Designing a nanobody against a bacterial ACP domain

The starting design is a nanobody that the prediction cannot place with confidence on its target, a bacterial phosphopantetheine binding ACP domain-containing protein. All structures and outcomes here are computed, and none comes from a binding measurement.

Target sequence: MTQTTYTAANISRIIKNYIIQEFMYDRVATDLTIDTLLIEEGIIDSMGIFRLITFLEEQFGFTIKPEEVVLESFETITAITGLVKTHLT

Starting nanobody: EVQLAESGGGLVEPGGSLRLSCAASGRDISDGFLGWGRQAPGKQRELVATILPGGLSNYVDSVKGRFTISRDNAKNTVYLQMNSLKPEDTAVYYCNAVTRVGIGRWEESWGQGTQVTVSS

The predicted pose of the binder on its target:
Amino acid sequence: MTQTTYTAANISRIIKNYIIQEFMYDRVATDLTIDTLLIEEGIIDSMGIFRLITFLEEQFGFTIKPEEVVLESFETITAITGLVKTHLT
Amino acid sequence: EVQLAESGGGLVEPGGSLRLSCAASGRDISDGFLGWGRQAPGKQRELVATILPGGLSNYVDSVKGRFTISRDNAKNTVYLQMNSLKPEDTAVYYCNAVTRVGIGRWEESWGQGTQVTVSS
Repeated sequence: MTQTTYTAANISRIIKNYIIQEFMYDRVATDLTIDTLLIEEGIIDSMGIFRLITFLEEQFGFTIKPEEVVLESFETITAITGLVKTHLT
Repeated sequence: EVQLAESGGGLVEPGGSLRLSCAASGRDISDGFLGWGRQAPGKQRELVATILPGGLSNYVDSVKGRFTISRDNAKNTVYLQMNSLKPEDTAVYYCNAVTRVGIGRWEESWGQGTQVTVSS
């Protein structure tokens, strides 16, 4: 069974590509890693968080809970991947 | 539709304090991304403080340690405590809310603004 099953690597790749496309269009994306501190480095601001949430909900078919909208959930691609995985199990 | 009403602005001396309040009506804002923006004469509006639905606050460097955003979901209200005010903080301050209206859909609302003037 291989269709519509997301691995952590597939989820991370999808999220990384979105962040590069939407928030880093003016610069070389080779500096972005799965552990880059997205908020502290200014890659994503508060307007960016709700745009990212919109993408995640549409891409992966879930609705984020308000209590999940914390720094821990969005500080890195690794954290965002973990959040998505909790909704896909 | 969310409607936002700011209060608490005024004239204050450098080093003084003010507390801004923003009462929301029309919808519950407890799932919202809330914030305070400001617009000084001749400048673009900038968000200076934000608070996530989960309670995490973020500030621009120029106000860190001096401003504190908070929310009271039971009263549908967001606050900005401003301490150690400086002349460069002079601006119209606007309340901001981004609230869910559907799956992947958000509505952004701004208040009418309240004037804060820091002058000797």

Residues are numbered sequentially along each chain, with no antibody numbering scheme. Every substitution is in the binder, and each design is compared with the reference, the best design up to that point.

Q: What does Arg100→Ile do in CDR3?

A: It gives a poorer predicted binder. A long, positively charged side chain becomes a branched hydrophobic one, but neither version has a dependable pose, so contacts cannot explain the drop.

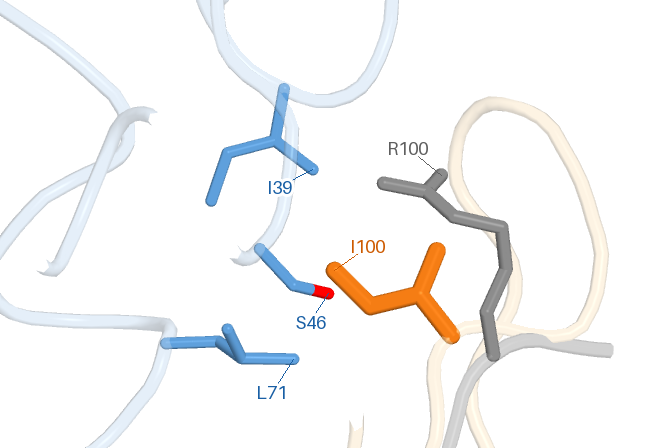
Arg100→Ile with target Ile39, Ser46 and Leu71, the old binder laid onto the new pose; the old side chain is gray, the new one orange and the target's residues blue. Only one of the repeated predictions is pictured each time, with dashes for its possible hydrogen bonds; some don't hold up in repeat predictions, and the text doesn't count them.

Q: How does Gly54→Leu fare in CDR2?

A: Predicted binding is weaker. Leucine adds bulk and restricts a backbone that glycine leaves flexible. With the placement uncertain both before and after, it is unclear whether either matters here.

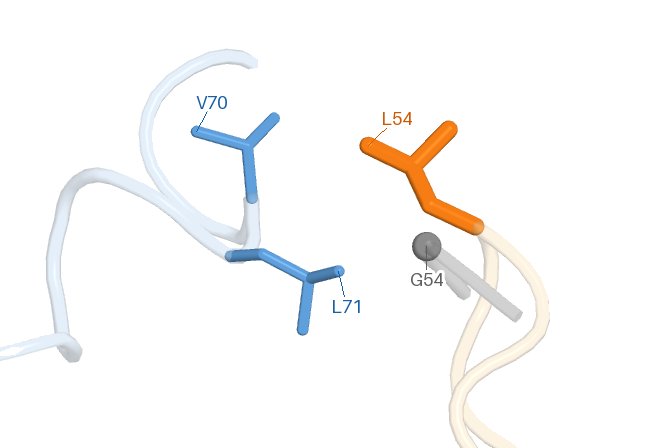
Gly54→Leu with target Val70 and Leu71, the old binder laid onto the new pose.

Q: What about Arg100→Lys?

A: This design is inferior by the score, and its position on the target remains unresolved. Lysine keeps the positive charge, which hints that charge alone is not all that arginine offers.

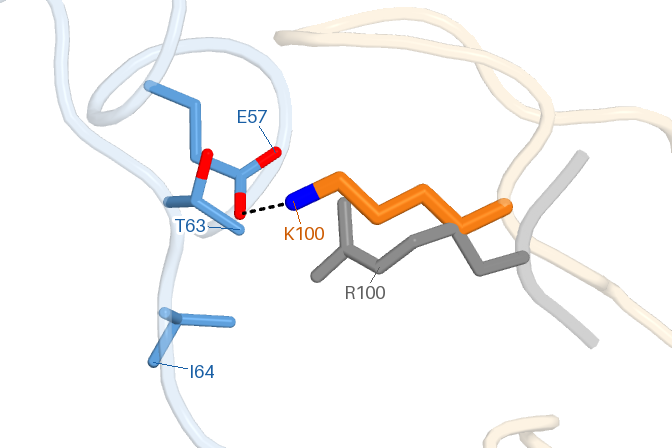
Arg100→Lys with target Glu57, Thr63 and Ile64.

Q: What happens with Leu56→Ile in CDR2?

A: Predicted binding is stronger, and this design becomes the reference. The nanobody now has a confident pose, in which its Ile56 rests against target Val70 and Leu71. Isoleucine is the same size as leucine but branches closer to the backbone, a shape that may suit this hydrophobic patch better.

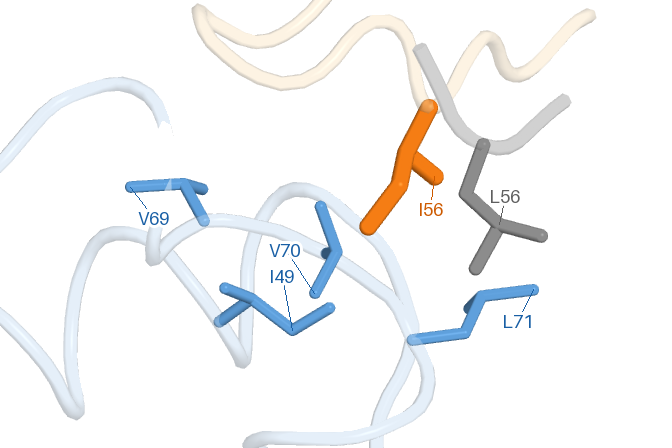
Leu56→Ile with target Ile49, Val69, Val70 and Leu71.

Q: What comes of Trp106→Tyr in CDR3?

A: The result is a much poorer predicted binder. In the reference, the tryptophan lies against target Phe50 and hydrogen bonds to target Thr54. With tyrosine there is no reliable pose, suggesting that in this setting the smaller ring cannot stand in for those contacts.

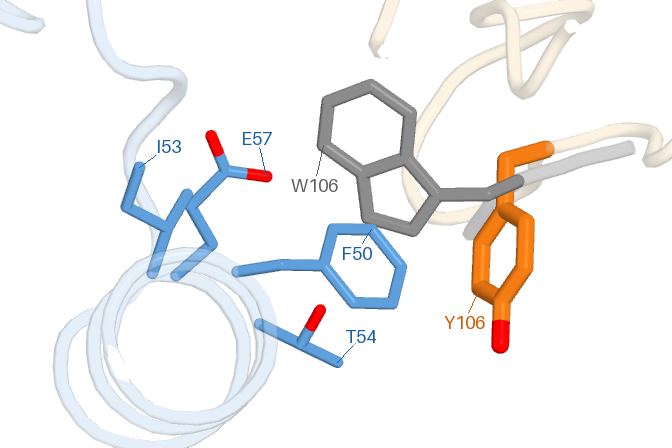
Trp106→Tyr with target Phe50, Ile53, Thr54 and Glu57, the variant laid onto the earlier design's pose.

Q: How does Gly54→Val compare?

A: It is far inferior by the score, and the pose becomes uncertain. Binder Gly54 makes a backbone-to-backbone hydrogen bond with target Val69. Such a close approach probably leaves little room for a side chain, or needs a backbone shape that glycine adopts easily. Either would also fit the earlier result with leucine.

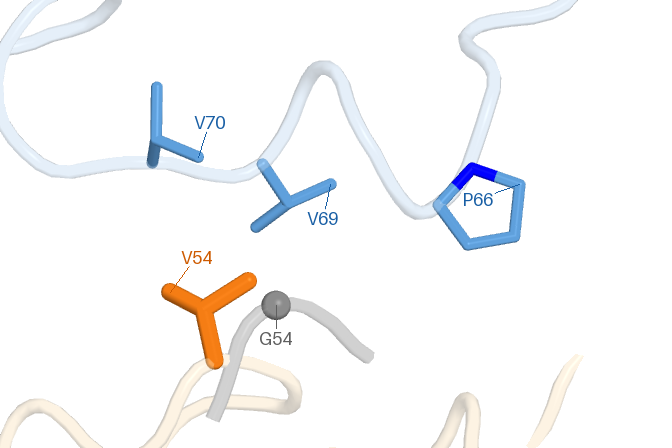
Gly54→Val with target Pro66, Val69 and Val70.

Q: What is the effect of Val98→Leu in CDR3?

A: Predicted binding is much stronger, and this design takes over as the reference, keeping Ile56. Both valine and leucine pack against target Phe50, so the partner is unchanged. Leucine reaches farther from the backbone and plausibly fits more snugly against the aromatic ring.

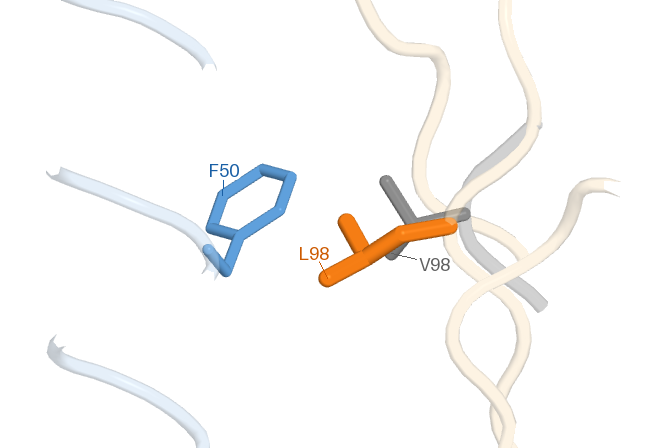
Val98→Leu with target Phe50.

Q: And Gly104→Pro in CDR3?

A: Predicted binding is much weaker. The glycine's backbone hydrogen bonds to target Glu57, whereas proline, which has no amide hydrogen to donate, only grazes target Glu58. Binder Leu98 gains contact with target Met47, but binder Arg100 loses its packing against target Thr63, and binder Ile103 leaves target Glu57 and Gly61. The rigid ring seems to disturb this whole stretch of loop.

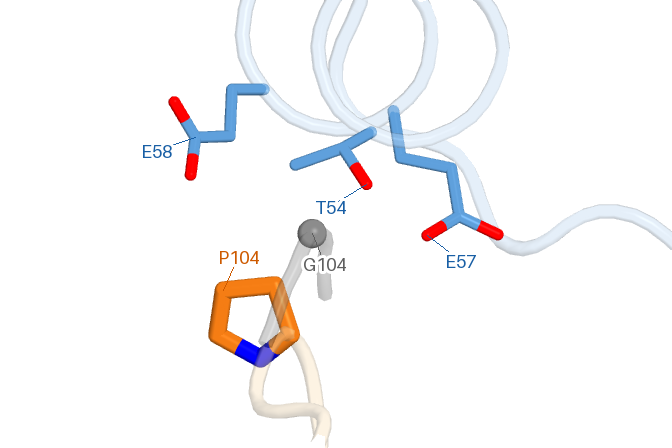
Gly104→Pro with target Thr54, Glu57 and Glu58.

Q: What does Ile103→Gly do in CDR3?

A: It makes a far poorer predicted binder, with no settled pose. The isoleucine spans target Glu57, Gly61 and Thr63, where a helix gives way to a loop. Glycine removes that packing surface and adds flexibility, which likely loosens the hold of CDR3.

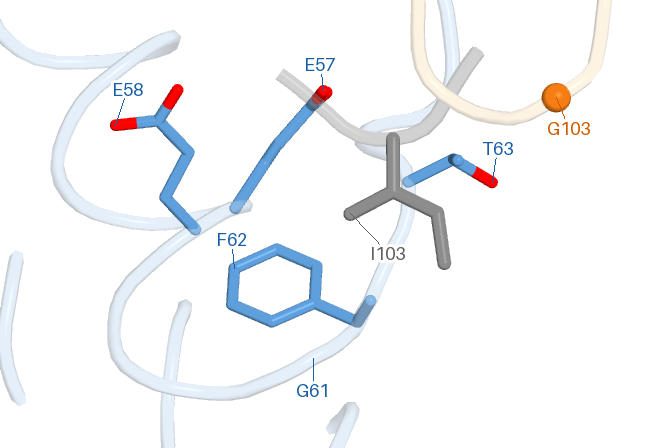
Ile103→Gly with target Glu57, Gly61 and Thr63, the variant laid onto the earlier design's pose.

Q: How does the combination Asn58→Ser/Gly102→Lys/Trp106→Gln fare?

A: By the score it is far inferior, and it cannot be placed confidently. In the reference, Asn58 of CDR2 packs against and hydrogen bonds to target Ser46, Gly102 of CDR3 just brushes target Glu57, and Trp106 engages target Phe50 and Thr54. Losing the aromatic ring is a plausible cause, but the three effects cannot be separated.

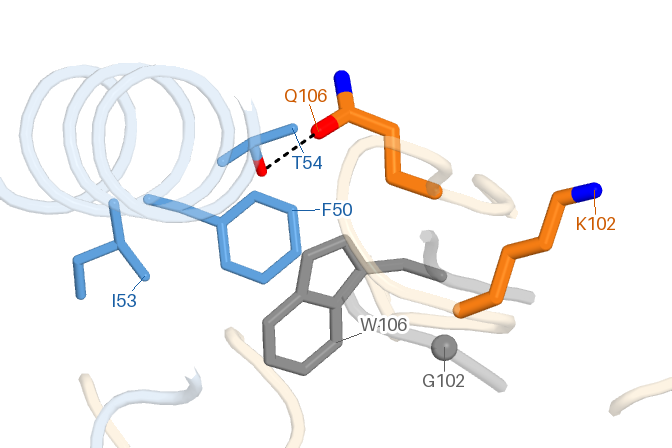
Trp106→Gln and Gly102→Lys with target Phe50, Ile53 and Thr54.

Q: What happens with Thr50→Gly in CDR2?

A: Predicted binding is weaker. Binder Thr50 hydrogen bonds to target Ser46, while glycine makes only glancing contact with it. A small hydroxyl-bearing side chain is a natural partner for serine, and losing that pairing probably accounts for the drop.

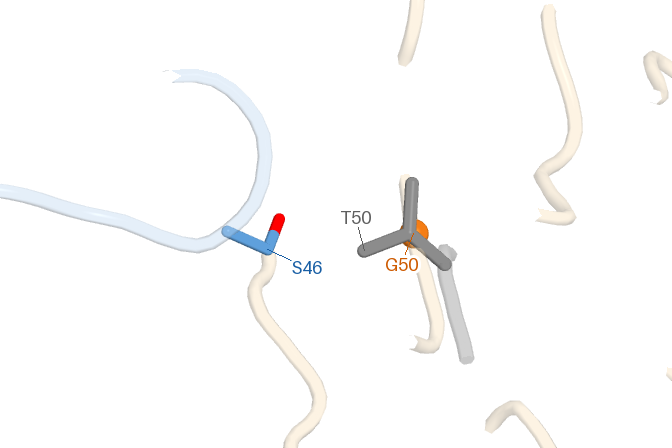
Thr50→Gly with target Ser46.

Q: What about Phe33→Trp in CDR1?

A: This is a much poorer predicted binder. Phenylalanine sits against target Phe50 and Ile53, and tryptophan keeps both while also reaching target Ile49 and Val69. Elsewhere, binder Asn58 loses its hydrogen bond to target Ser46, and binder Ile103 comes away from target Gly61. The larger ring may nudge the other loops out of place, so touching more of the target need not mean fitting it better.

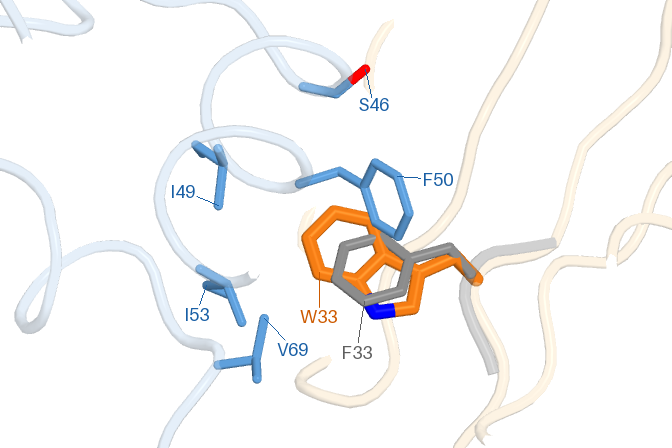
Phe33→Trp with target Ile49, Phe50, Ile53 and Val69.

Q: What comes of Gly55→Ala/Arg100→Leu/Gly104→Tyr?

A: Predicted binding is far weaker, and the pose is lost. Binder Gly55, in CDR2, has only a marginal contact with target Val69, but the other two positions do more. Binder Arg100 forms a salt bridge with target Glu57, packs against target Thr63 and hydrogen bonds to the backbone of target Ile64. Leucine can make neither polar interaction, and tyrosine may crowd the spot where binder Gly104 bonds to Glu57. No one substitution can be singled out.

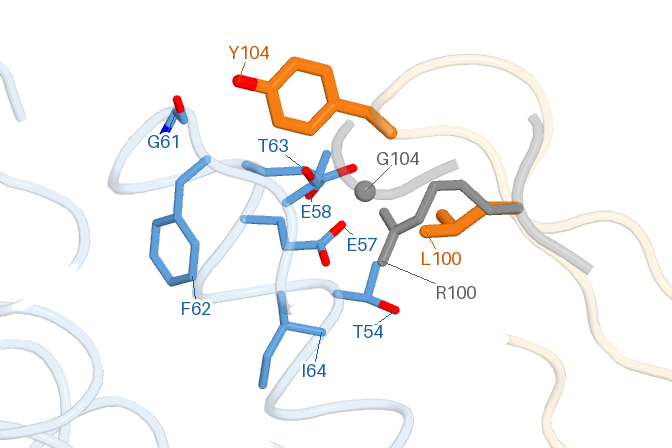
Gly104→Tyr and Arg100→Leu with target Glu57, Thr63 and Ile64, the variant laid onto the earlier design's pose.

Q: How does Phe33→His/Pro53→Ser/Arg100→Ser compare?

A: It is far inferior by the score and has no trustworthy pose. Binder Phe33 normally covers target Phe50 and Ile53, and Pro53 of CDR2 nestles against target Pro66 and Val69. Both become more polar, while serine at 100 cannot replace the salt bridge to target Glu57. Any or all of these could be responsible.

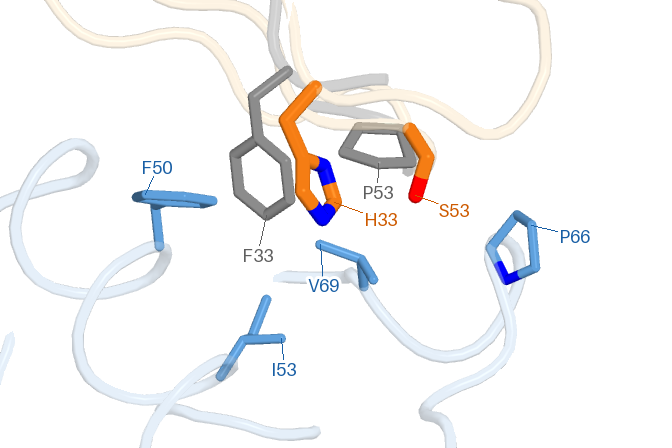
Phe33→His and Pro53→Ser with target Phe50, Ile53, Pro66 and Val69.

Q: What is the effect of Ser57→Thr/Asn58→Gly/Trp106→Tyr?

A: It gives a better predicted binder, and all three substitutions pass into the new reference. Binder position 57, in CDR2, has no steady target contact either way, and Gly58 gives up the hydrogen bond to target Ser46, barely reaching it. Tyr106 packs against target Phe50, Thr54 and Glu57, with a hydrogen bond to Glu57 replacing the tryptophan's bond to Thr54. Binder Leu47, in the framework, and binder Thr50 both gain contact with target Met47. Binder Ile56 reaches target Ile49, while binder Ile103 lets go of target Thr63.

Trp106→Tyr alone was a large predicted loss before Leu98 was present, so its effect appears to depend on the rest of the binder. The smaller residue at 58 may let the nanobody settle differently, but the gain can only be credited to the set.

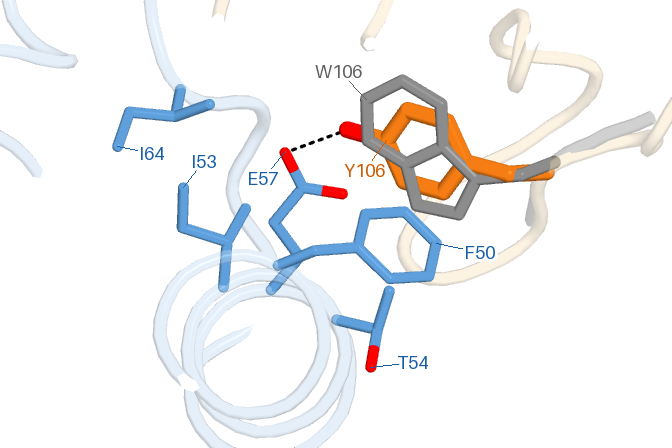
Trp106→Tyr with target Phe50, Thr54 and Glu57.

Q: What does Leu52→Glu/Leu98→Ala/Gly104→Ser do?

A: Predicted binding is much weaker, with no clear placement on the target. Leu52 of CDR2 lies against target Ser46, Ile49 and Val69, a largely hydrophobic spot ill suited to a charge. Alanine at 98 offers target Phe50 less surface, and serine at 104 may upset the backbone bond to target Glu57. Their separate shares are unknown.

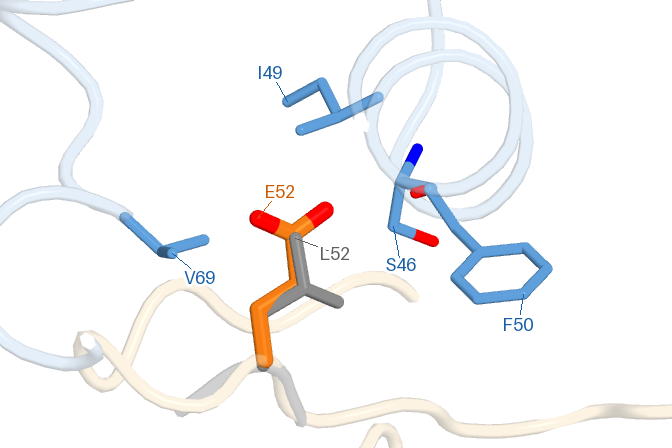
Leu52→Glu with target Ser46, Ile49, Phe50 and Val69, the variant laid onto the earlier design's pose.

Q: And Leu98→Ile?

A: This design is a far poorer predicted binder. Both residues pack against target Phe50, so the contacts alone do not explain it. Isoleucine, like the original valine, branches right next to the backbone, and both fare much worse than leucine. That suggests shape matters here as well as hydrophobicity.

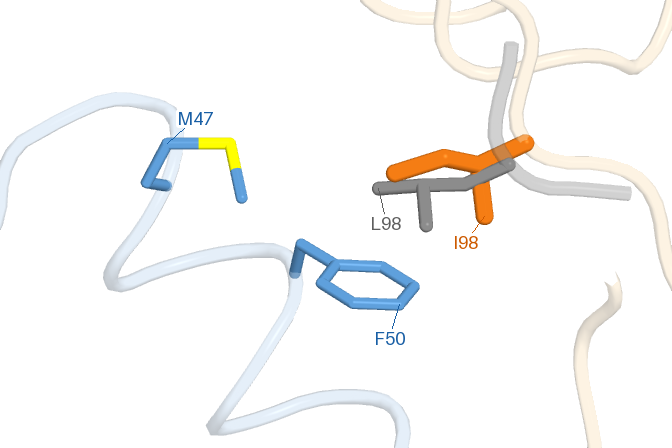
Leu98→Ile with target Met47 and Phe50.

Q: What happens with Phe33→Ile/Leu98→Asp/Arg100→Leu?

A: The design is far inferior by the score and loses its confident pose. It removes the binder's ring from beside target Phe50 and Ile53, puts a negative charge where leucine met Phe50, and gives up the salt bridge to target Glu57. Each is plausibly harmful, though this design cannot rank them.

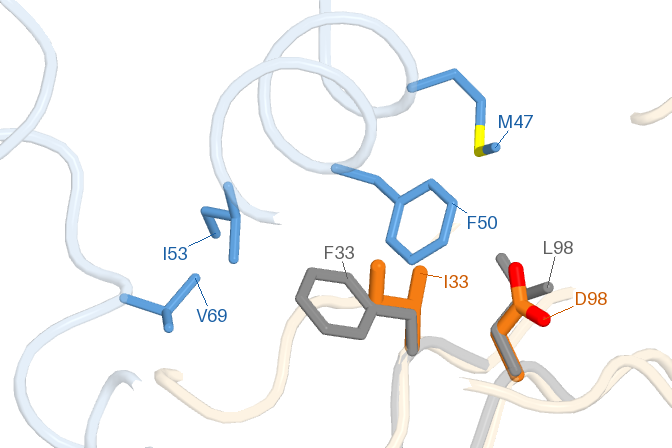
Phe33→Ile and Leu98→Asp with target Met47, Phe50, Ile53 and Val69, the variant laid onto the earlier design's pose.

The best design overall carries Leu56→Ile/Ser57→Thr/Asn58→Gly/Val98→Leu/Trp106→Tyr. It is a far better predicted binder than the starting nanobody, and its modelled interface is confident.

Final nanobody: EVQLAESGGGLVEPGGSLRLSCAASGRDISDGFLGWGRQAPGKQRELVATILPGGITGYVDSVKGRFTISRDNAKNTVYLQMNSLKPEDTAVYYCNALTRVGIGRYEESWGQGTQVTVSS

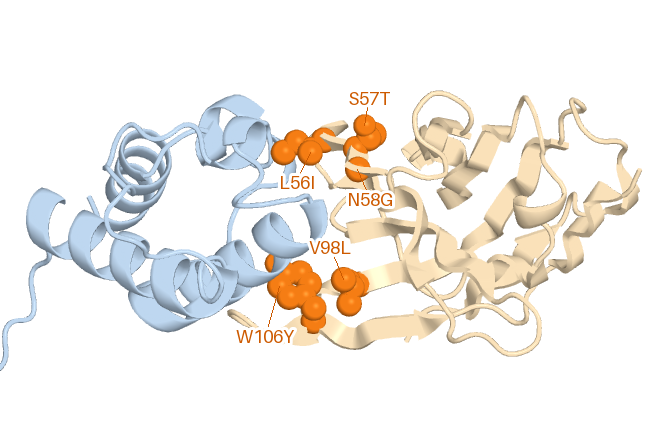
The whole final complex, with the target pale blue, the binder pale orange and the side chains that differ from the start as orange spheres.

For this target, the predictions favor well-fitted hydrophobic side chains around its Phe50: phenylalanine at binder position 33, leucine at 98 and an aromatic ring at 106, where the choice of tyrosine or tryptophan depends on the other residues. Binder Leu52, Pro53 and Ile56 together cover the neighboring patch of target Ile49, Pro66, Val69, Val70 and Leu71, while binder Gly54 allows backbone hydrogen bonds to Pro66 and Val69. Binder Thr50 supplies a hydrogen bond to target Ser46 and joins binder Leu47 against target Met47.

The polar anchor is target Glu57. Here the predictions favor arginine at binder position 100 for the salt bridge, glycine at 104 for a backbone hydrogen bond and isoleucine at 103 for packing, with Tyr106 adding another hydrogen bond. They disfavor a larger ring at binder position 33, bulky side chains at 54, branching next to the backbone at 98, proline at 104, and stripping the side chain from 50 or 103. Polar or charged replacements in the hydrophobic contacts also look unpromising, although they were tried only in combinations.